The binder covers a largely helical surface of NusB, a transcription antitermination protein from Candidatus Photodesmus katoptron. Aromatic and aliphatic side chains lie there among charged ones, and neighboring loops complete the site. The binder is a 66-residue miniprotein of three helices.

Target sequence: MKAVSRRNARQFALQAIYSWQITRFDLAIIEKHFLSADKYEEEKYHALEPSLSMPETDVTYFRRILSGVILSHLELDRWIYPYLSRSIKDLGMMELALLRIAIYEMKYCSIPYKVVINEAIELAKLFAAEDSYKFVNGILDKVSHVQ

Starting binder sequence: ERERERERERIVEEFFLELKEKPTGREREFFYFFIYFFLKFLSRNLKEEELERQINNFERERERER

Co-folded model of the target and the binder:
Amino acid sequence: MKAVSRRNARQFALQAIYSWQITRFDLAIIEKHFLSADKYEEEKYHALEPSLSMPETDVTYFRRILSGVILSHLELDRWIYPYLSRSIKDLGMMELALLRIAIYEMKYCSIPYKVVINEAIELAKLFAAEDSYKFVNGILDKVSHVQ
Amino acid sequence: ERERERERERIVEEFFLELKEKPTGREREFFYFFIYFFLKFLSRNLKEEELERQINNFERERERER
């Protein structure tokens, strides 16, 4: 297949951003790690989740999301925290990564908010805690209406 | 060179053991694969000076978040 997937790119970007949030290693180091995975590593990720397939991934979109979120994360967080009753530090790291990606897509990638929310919910169902998609949906719905 | 690679692995392993926020549940599976492969990547590609810089940057950012 010659077509590349933006959905796959979001999945890898989610993993990369989550990992960056935990470790805080430089963007370049995180990005190089994911882009330099060998076949064995790719097979391990694919076995855990079939849609984590780097060969079918839109690498340009992966890099755009990864760098865009990391470089603008403080600005992205400003969209989130009005709707939290507590500090953004109390968010789960996967939920925070999901919100950051979705808000970046809404505000900077010109993707319709309904598409962004649907993709974020699907990511949350795949990679986050059982009920996280409900929380993510609630926040993103509010962000999409307040421009 | 091999001894230095093992030392870099020890530094990174100690850093990950000291992380306050550890994944739980579904997040854990993906993160453990990440840690395993990232450790190998760092050991092969970064010198000890660079590893220390990254770890020191993490500590500075953690302090600012408090």

All structures here are computed, and the effect of each substitution is inferred from a model's assessment of the interface, not measured.

At the start, binder helix 2 lays F30, F31, F33, F34, F37, F38 and F41 along the target, while helices 1 and 3 meet the stretch from target T23 to D26. This design is the current lead until a step improves on it, and each step begins from the current lead.

The first step makes F31→H and F38→Y, and predicted affinity falls. In the current lead, binder F31 rests against target Y18 and I22, and binder F38 sits among target F25, I29, I30 and H33. Both substitutions keep a ring but bring polar atoms into mostly nonpolar surroundings, which may cost them their hydrogen bonds to water. The variant cannot be placed reliably, so its own contacts are unknown.

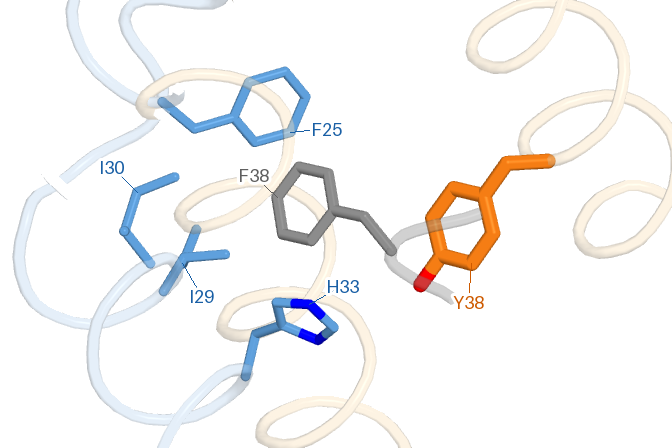
F38→Y is laid onto the earlier design's pose, with the old side chain in gray, the new one in orange and target F25, I29, I30 and H33 in blue. Here and below, any dashes link polar atoms that lie close in one sampled model; the description keeps to bonds found in a majority of the models.

Farther along helix 2, F41→H with L42→K is predicted to impair binding severely. Binder F41 ordinarily lies against target K32 and H33, and binder L42 against target F25. No dependable arrangement emerges for the variant, but a smaller, more polar ring and a charged lysine plausibly cover these surfaces less well.

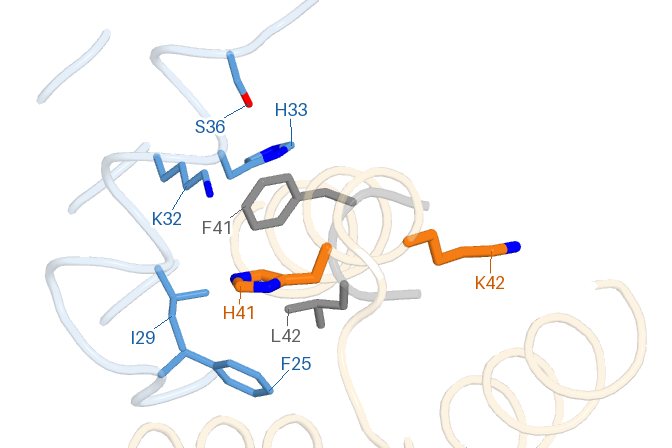
L42→K and F41→H are overlaid on the earlier pose beside target F25, K32 and H33.

With F34→L and L42→Y, computed binding goes down sharply. Binder F34 contacts target S19, H33 and F34 in the current lead, and leucine would fill less of that space. Tyrosine, conversely, may be too bulky or polar where binder L42 meets target F25. The variant's position is uncertain, and either substitution could be responsible.

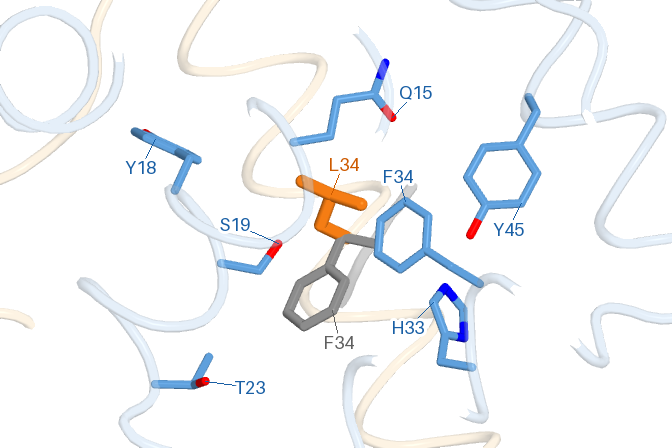
F34→L is shown among target residues including S19, H33, F34 and Y45.

The pair E27→Q and F30→Q is expected to reduce affinity. Binder E27 touches target M94, while binder F30 spans target Q15, L48, E49, L52 and F127. Glutamine keeps the shape of glutamate but cannot replace a broad hydrophobic ring, so position 30 is the likelier cause, although there is no trustworthy complex to confirm it.

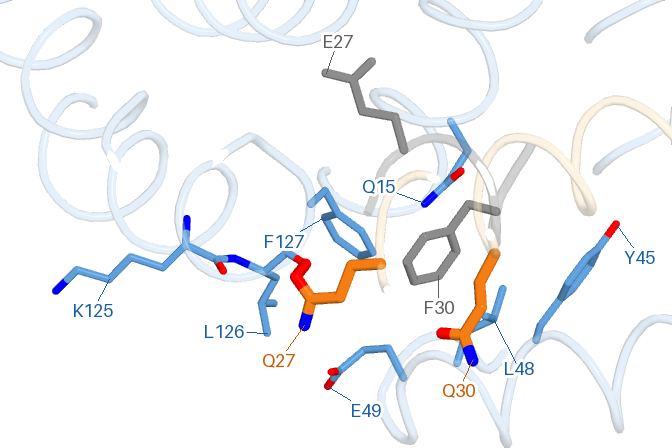
F30→Q and E27→Q appear with target Q15, L48, E49 and F127.

Combining F30→Q with F31→L gives a variant that greatly underperforms in silico. The same ring is lost at position 30, now together with the one facing target Y18 and I22, and the model settles on no clear binding mode. Removing adjacent aromatics probably strips too much packing from this end of helix 2.

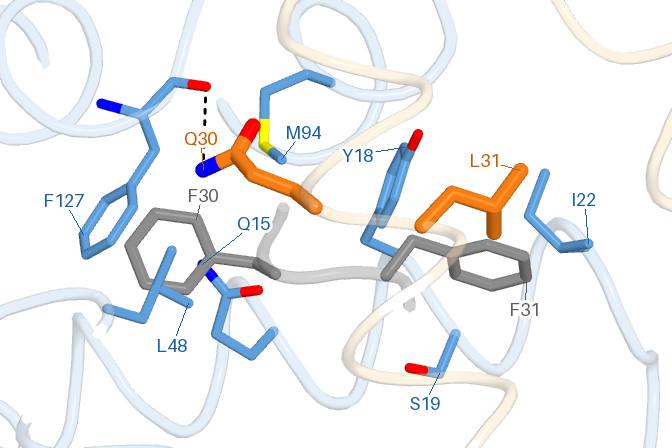
F30→Q and F31→L are drawn near target Y18, I22, L48 and F127.

Next come F30→I and R53→Q, and predicted affinity drops. Binder R53 has no steady target contact, which directs suspicion to position 30. Isoleucine is hydrophobic, but its short, branched side chain may not reach between target L48 and F127 as phenylalanine does. Its actual placement remains unresolved.

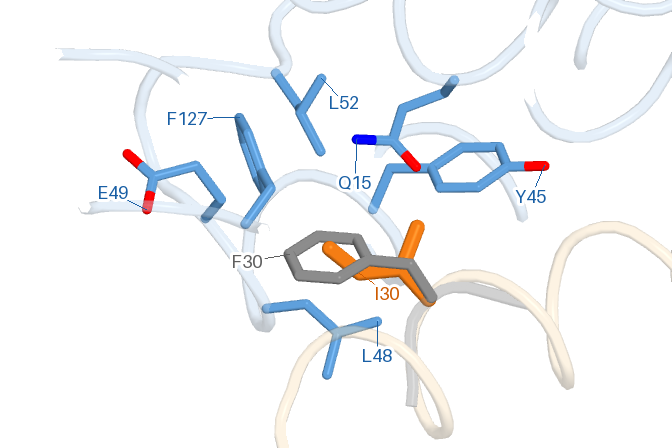
F30→I is shown with target Q15, L48, L52 and F127.

The substitutions E21→I and R26→Y leave computed binding about level. In the binder's loop, I21 settles against target I22, which glutamate only grazed, while binder Y26 merely brushes target F127 and A128. Elsewhere binder F34 gains target T23, but other contacts lapse, including that of binder F31 with target Y18. Gains and losses may cancel, and the starting design remains the current lead.

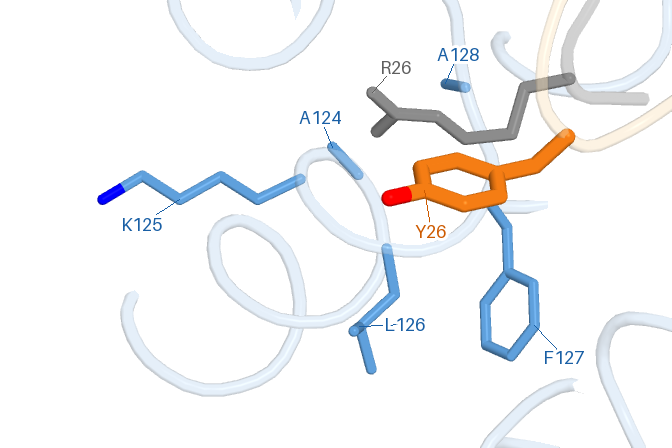
R26→Y is drawn beside the target segment from A124 to A128.

Introducing L19→Y and F38→M is predicted to impair binding. Binder L19 only skims target I22, whereas binder F38 is well surrounded by target F25, I29, I30 and H33. Flexible methionine might fit that patch less snugly, or tyrosine might crowd position 19. Without a credible structure, these explanations cannot be separated.

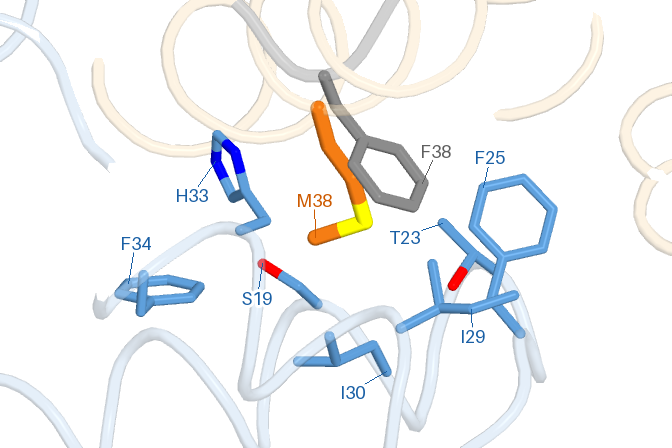
F38→M is shown amid target F25, I29, I30 and H33.

With F37→R and F41→W, predicted affinity rises greatly. Binder F37 had rested against target Y40, E41 and K44, a largely charged surface, and arginine now forms a salt bridge with target E41. Binder W41 retains the contacts with target K32 and H33 using a larger ring. Packing also shifts: binder F34 gains target Q15, Y18 and F127, while binder F30 leaves target Q15, E49 and L52. Charge pairing and broader aromatic coverage may both contribute, and the variant becomes the current lead.

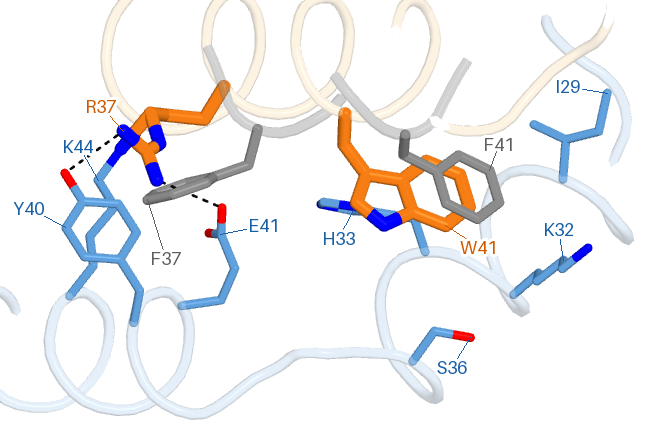
F37→R and F41→W appear with target K32, H33, Y40, E41 and K44.

On this background, E27→F and R37→Y send computed binding steeply down. In the current lead, binder E27 hydrogen-bonds to target Y18 and touches target M94, and binder R37 pairs with target E41. The new aromatics could preserve neither that hydrogen bond nor the salt bridge. This is a plausible cause, though the variant has no well-defined position.

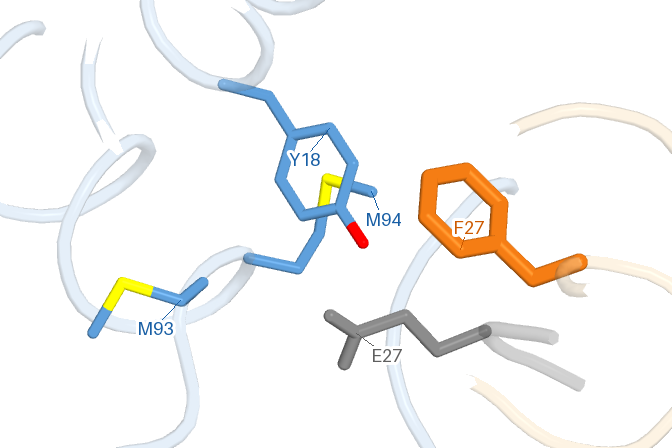
E27→F is superimposed on the earlier pose near target Y18, M93 and M94.

The step F31→E with L51→M is expected to reduce affinity substantially. Binder E31 hydrogen-bonds to target Y18 and reaches target M94, but gives up the phenylalanine's contact with target I22. Binder M51 does not maintain the leucine's contact with target F25, and binder F38 loses target I29. A new hydrogen bond apparently does not repay the lost hydrophobic packing and the cost of partly burying a charge.

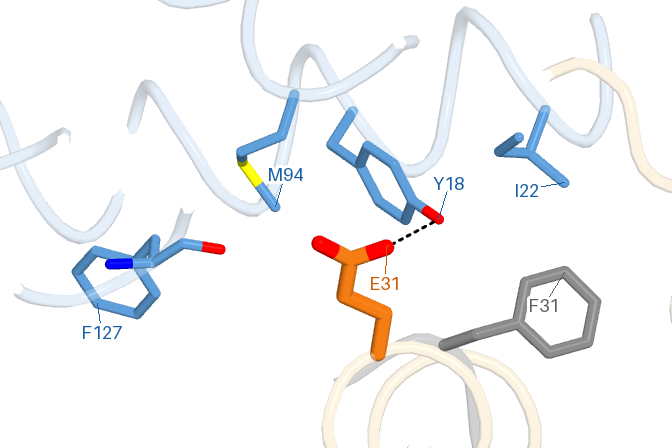
F31→E is shown with target Y18, I22, M94 and F127.

A variant carrying R37→F and Q54→F underperforms badly in silico. Restoring phenylalanine at 37 removes the charge that paired with target E41. On helix 3, binder Q54 hydrogen-bonds to both the backbone and the side chain of target D26, which phenylalanine cannot do. The modelled complex is unreliable, but the loss of polar pairing at both sites offers a reasonable explanation.

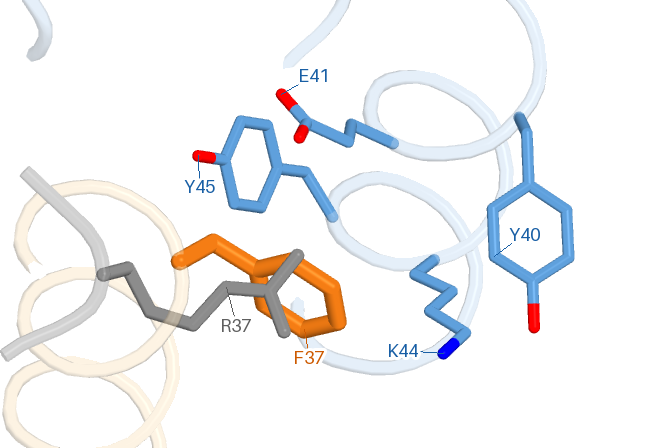
R37→F is drawn beside target Y40, E41, K44 and Y45.

Together, K20→Q and N57→K are predicted to improve binding. Binder N57 scarcely reached target R24, whereas the longer lysine hydrogen-bonds to that residue's backbone and forms a salt bridge with target D26. Binder position 20 has no steady contact before or after, so lysine is the likelier contributor, though it is not tested alone. Some packing is lost, including binder L51 against target F25, but both substitutions enter the current lead.

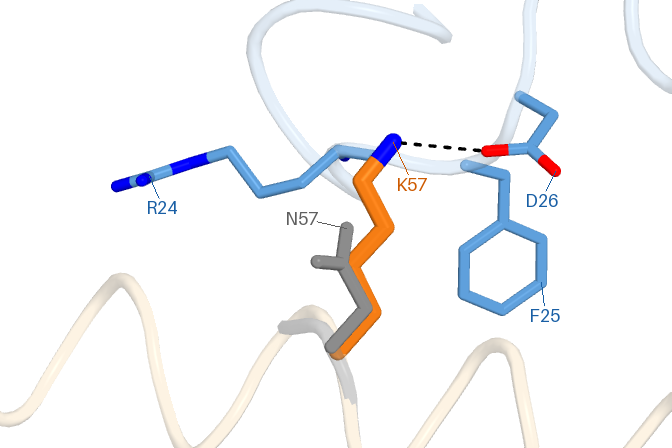
N57→K appears next to target R24, F25 and D26.

After F15→R and W41→D, predicted affinity falls a long way. Binder F15 had covered target T23 and F25, and binder W41 target K32, H33 and S36. Aspartate might seem a partner for the target's lysine, yet it offers little of tryptophan's surface. Exchanging both rings for charges probably removes needed packing, and the model finds no convincing fit.

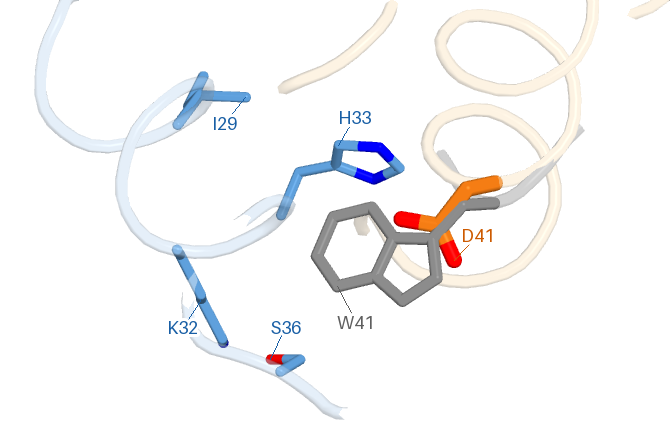
W41→D is shown with target I29, K32, H33 and S36.

The design with K40→R and N56→A outperforms the current lead in silico and replaces it. Neither original residue has a steady target contact, nor does binder A56, and binder R40 approaches the like-charged target K44. These local contacts do not explain the gain. Elsewhere, binder E21, E27 and L51 pick up target I22, M94 and F25, respectively. Alanine favors helices, so an indirect effect on the binder's shape is possible.

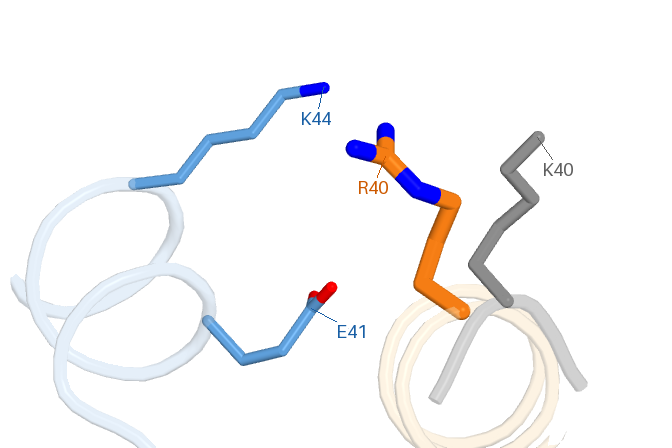
K40→R is drawn near target E41 and K44.

Making F38→L and F58→S has little effect on predicted affinity. Binder L38 keeps target F25 and H33 but no longer reaches target T23, I29 or I30. Binder S58 trades the ring's packing against target T23 and R24 for a hydrogen bond to the T23 backbone and contact with target F25. A salt bridge from binder E61 to target R24 may help compensate. These two rings appear replaceable, at least jointly, but the current lead is unchanged.

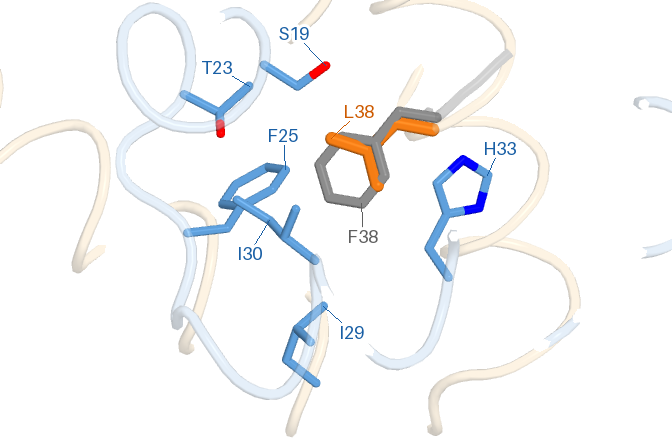
F38→L is shown among target T23, F25, I29, I30 and H33.

In the binder's first loop, K22→L and P23→A bring computed binding down. Binder P23 only grazed target Y18, and neither new residue makes a steady contact. Nearby, however, binder E27 loses its hydrogen bond to target Y18 while gaining one to the backbone of target M93, and binder E21 and R26 leave target I22 and F127. Proline's rigidity may help position the start of helix 2.

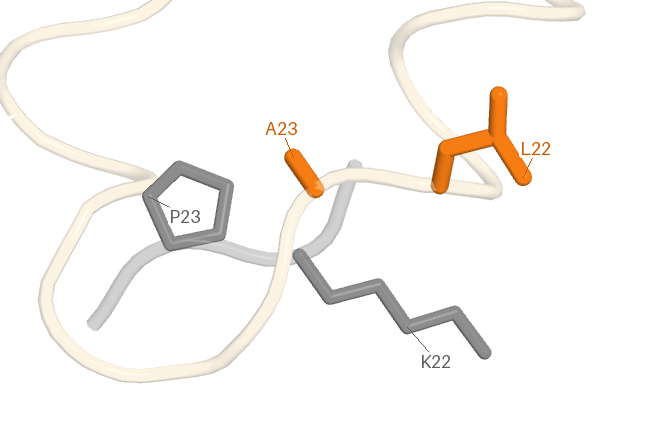
P23→A and K22→L are shown with the old binder laid onto the new pose and no target residue close enough to draw.

The combination of E27→V and L42→I performs much like the current lead in silico and is not retained. Binder V27 touches target A128 in place of target Y18 and M94, suggesting that the glutamate's hydrogen bond is dispensable. Binder I42 still meets target F25. Set beside the earlier lysine and tyrosine variants, this is consistent with a preference for an aliphatic side chain at 42.

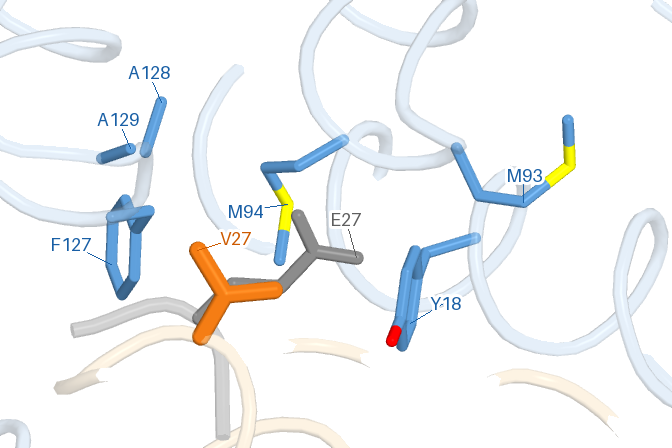
E27→V appears with target Y18, M94, F127 and A128.

Adding F30→Y and Q54→Y is expected to reduce affinity. Binder Y30 keeps target F127 and adds target L48. Binder Y54 preserves the glutamine's packing and a hydrogen bond to target D26, but loses the bond to its backbone, and the salt bridge from binder K57 to target D26 also disappears. The bulkier residue at 54 may disturb this polar network, although a cost at 30 cannot be excluded.

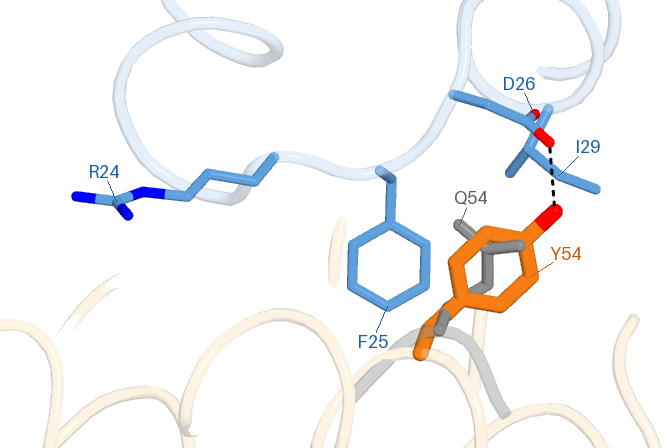
Q54→Y is drawn beside target R24, F25, D26 and I29.

The best design overall carries K20→Q, F37→R, K40→R, F41→W, N56→A and N57→K. Its predicted binding is far better than that of the starting design, and its interface is modelled with confidence.

Final binder sequence: ERERERERERIVEEFFLELQEKPTGREREFFYFFIYRFLRWLSRNLKEEELERQIAKFERERERER

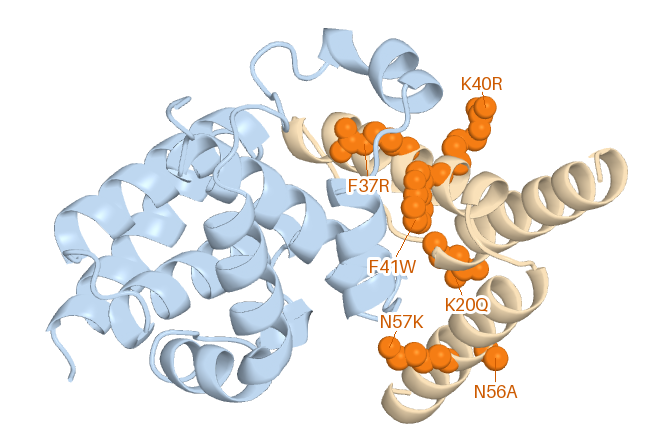
The whole final complex shows the target in pale blue, the binder in pale orange and the side chains that differ from the start as orange spheres.

For this target, the predictions favor a hydrophobic face on helix 2 supported by specific polar contacts, with the caution that every substitution was assessed in a pair. Phenylalanines at binder positions 30, 31 and 34 cover the region of target Y18, I22 and F127, and tryptophan at binder 41 lies against target K32 and H33. Around target F25, the favored binder residues are nonpolar: F15, L51, phenylalanine or leucine at 38, and leucine or isoleucine at 42.

Among the binder's polar positions, the predictions favor arginine at 37, which pairs with target E41 when introduced and hydrogen-bonds to target Q15 in the final model. They also favor glutamine at 54 and lysine at 57, which engage target D26 and the backbone of its loop. They disfavor designs that put charged or polar residues into the hydrophobic contacts at binder 15, 30, 31, 41 or 42, place aromatics at 37 or 54, or replace the loop's K22 and P23 together.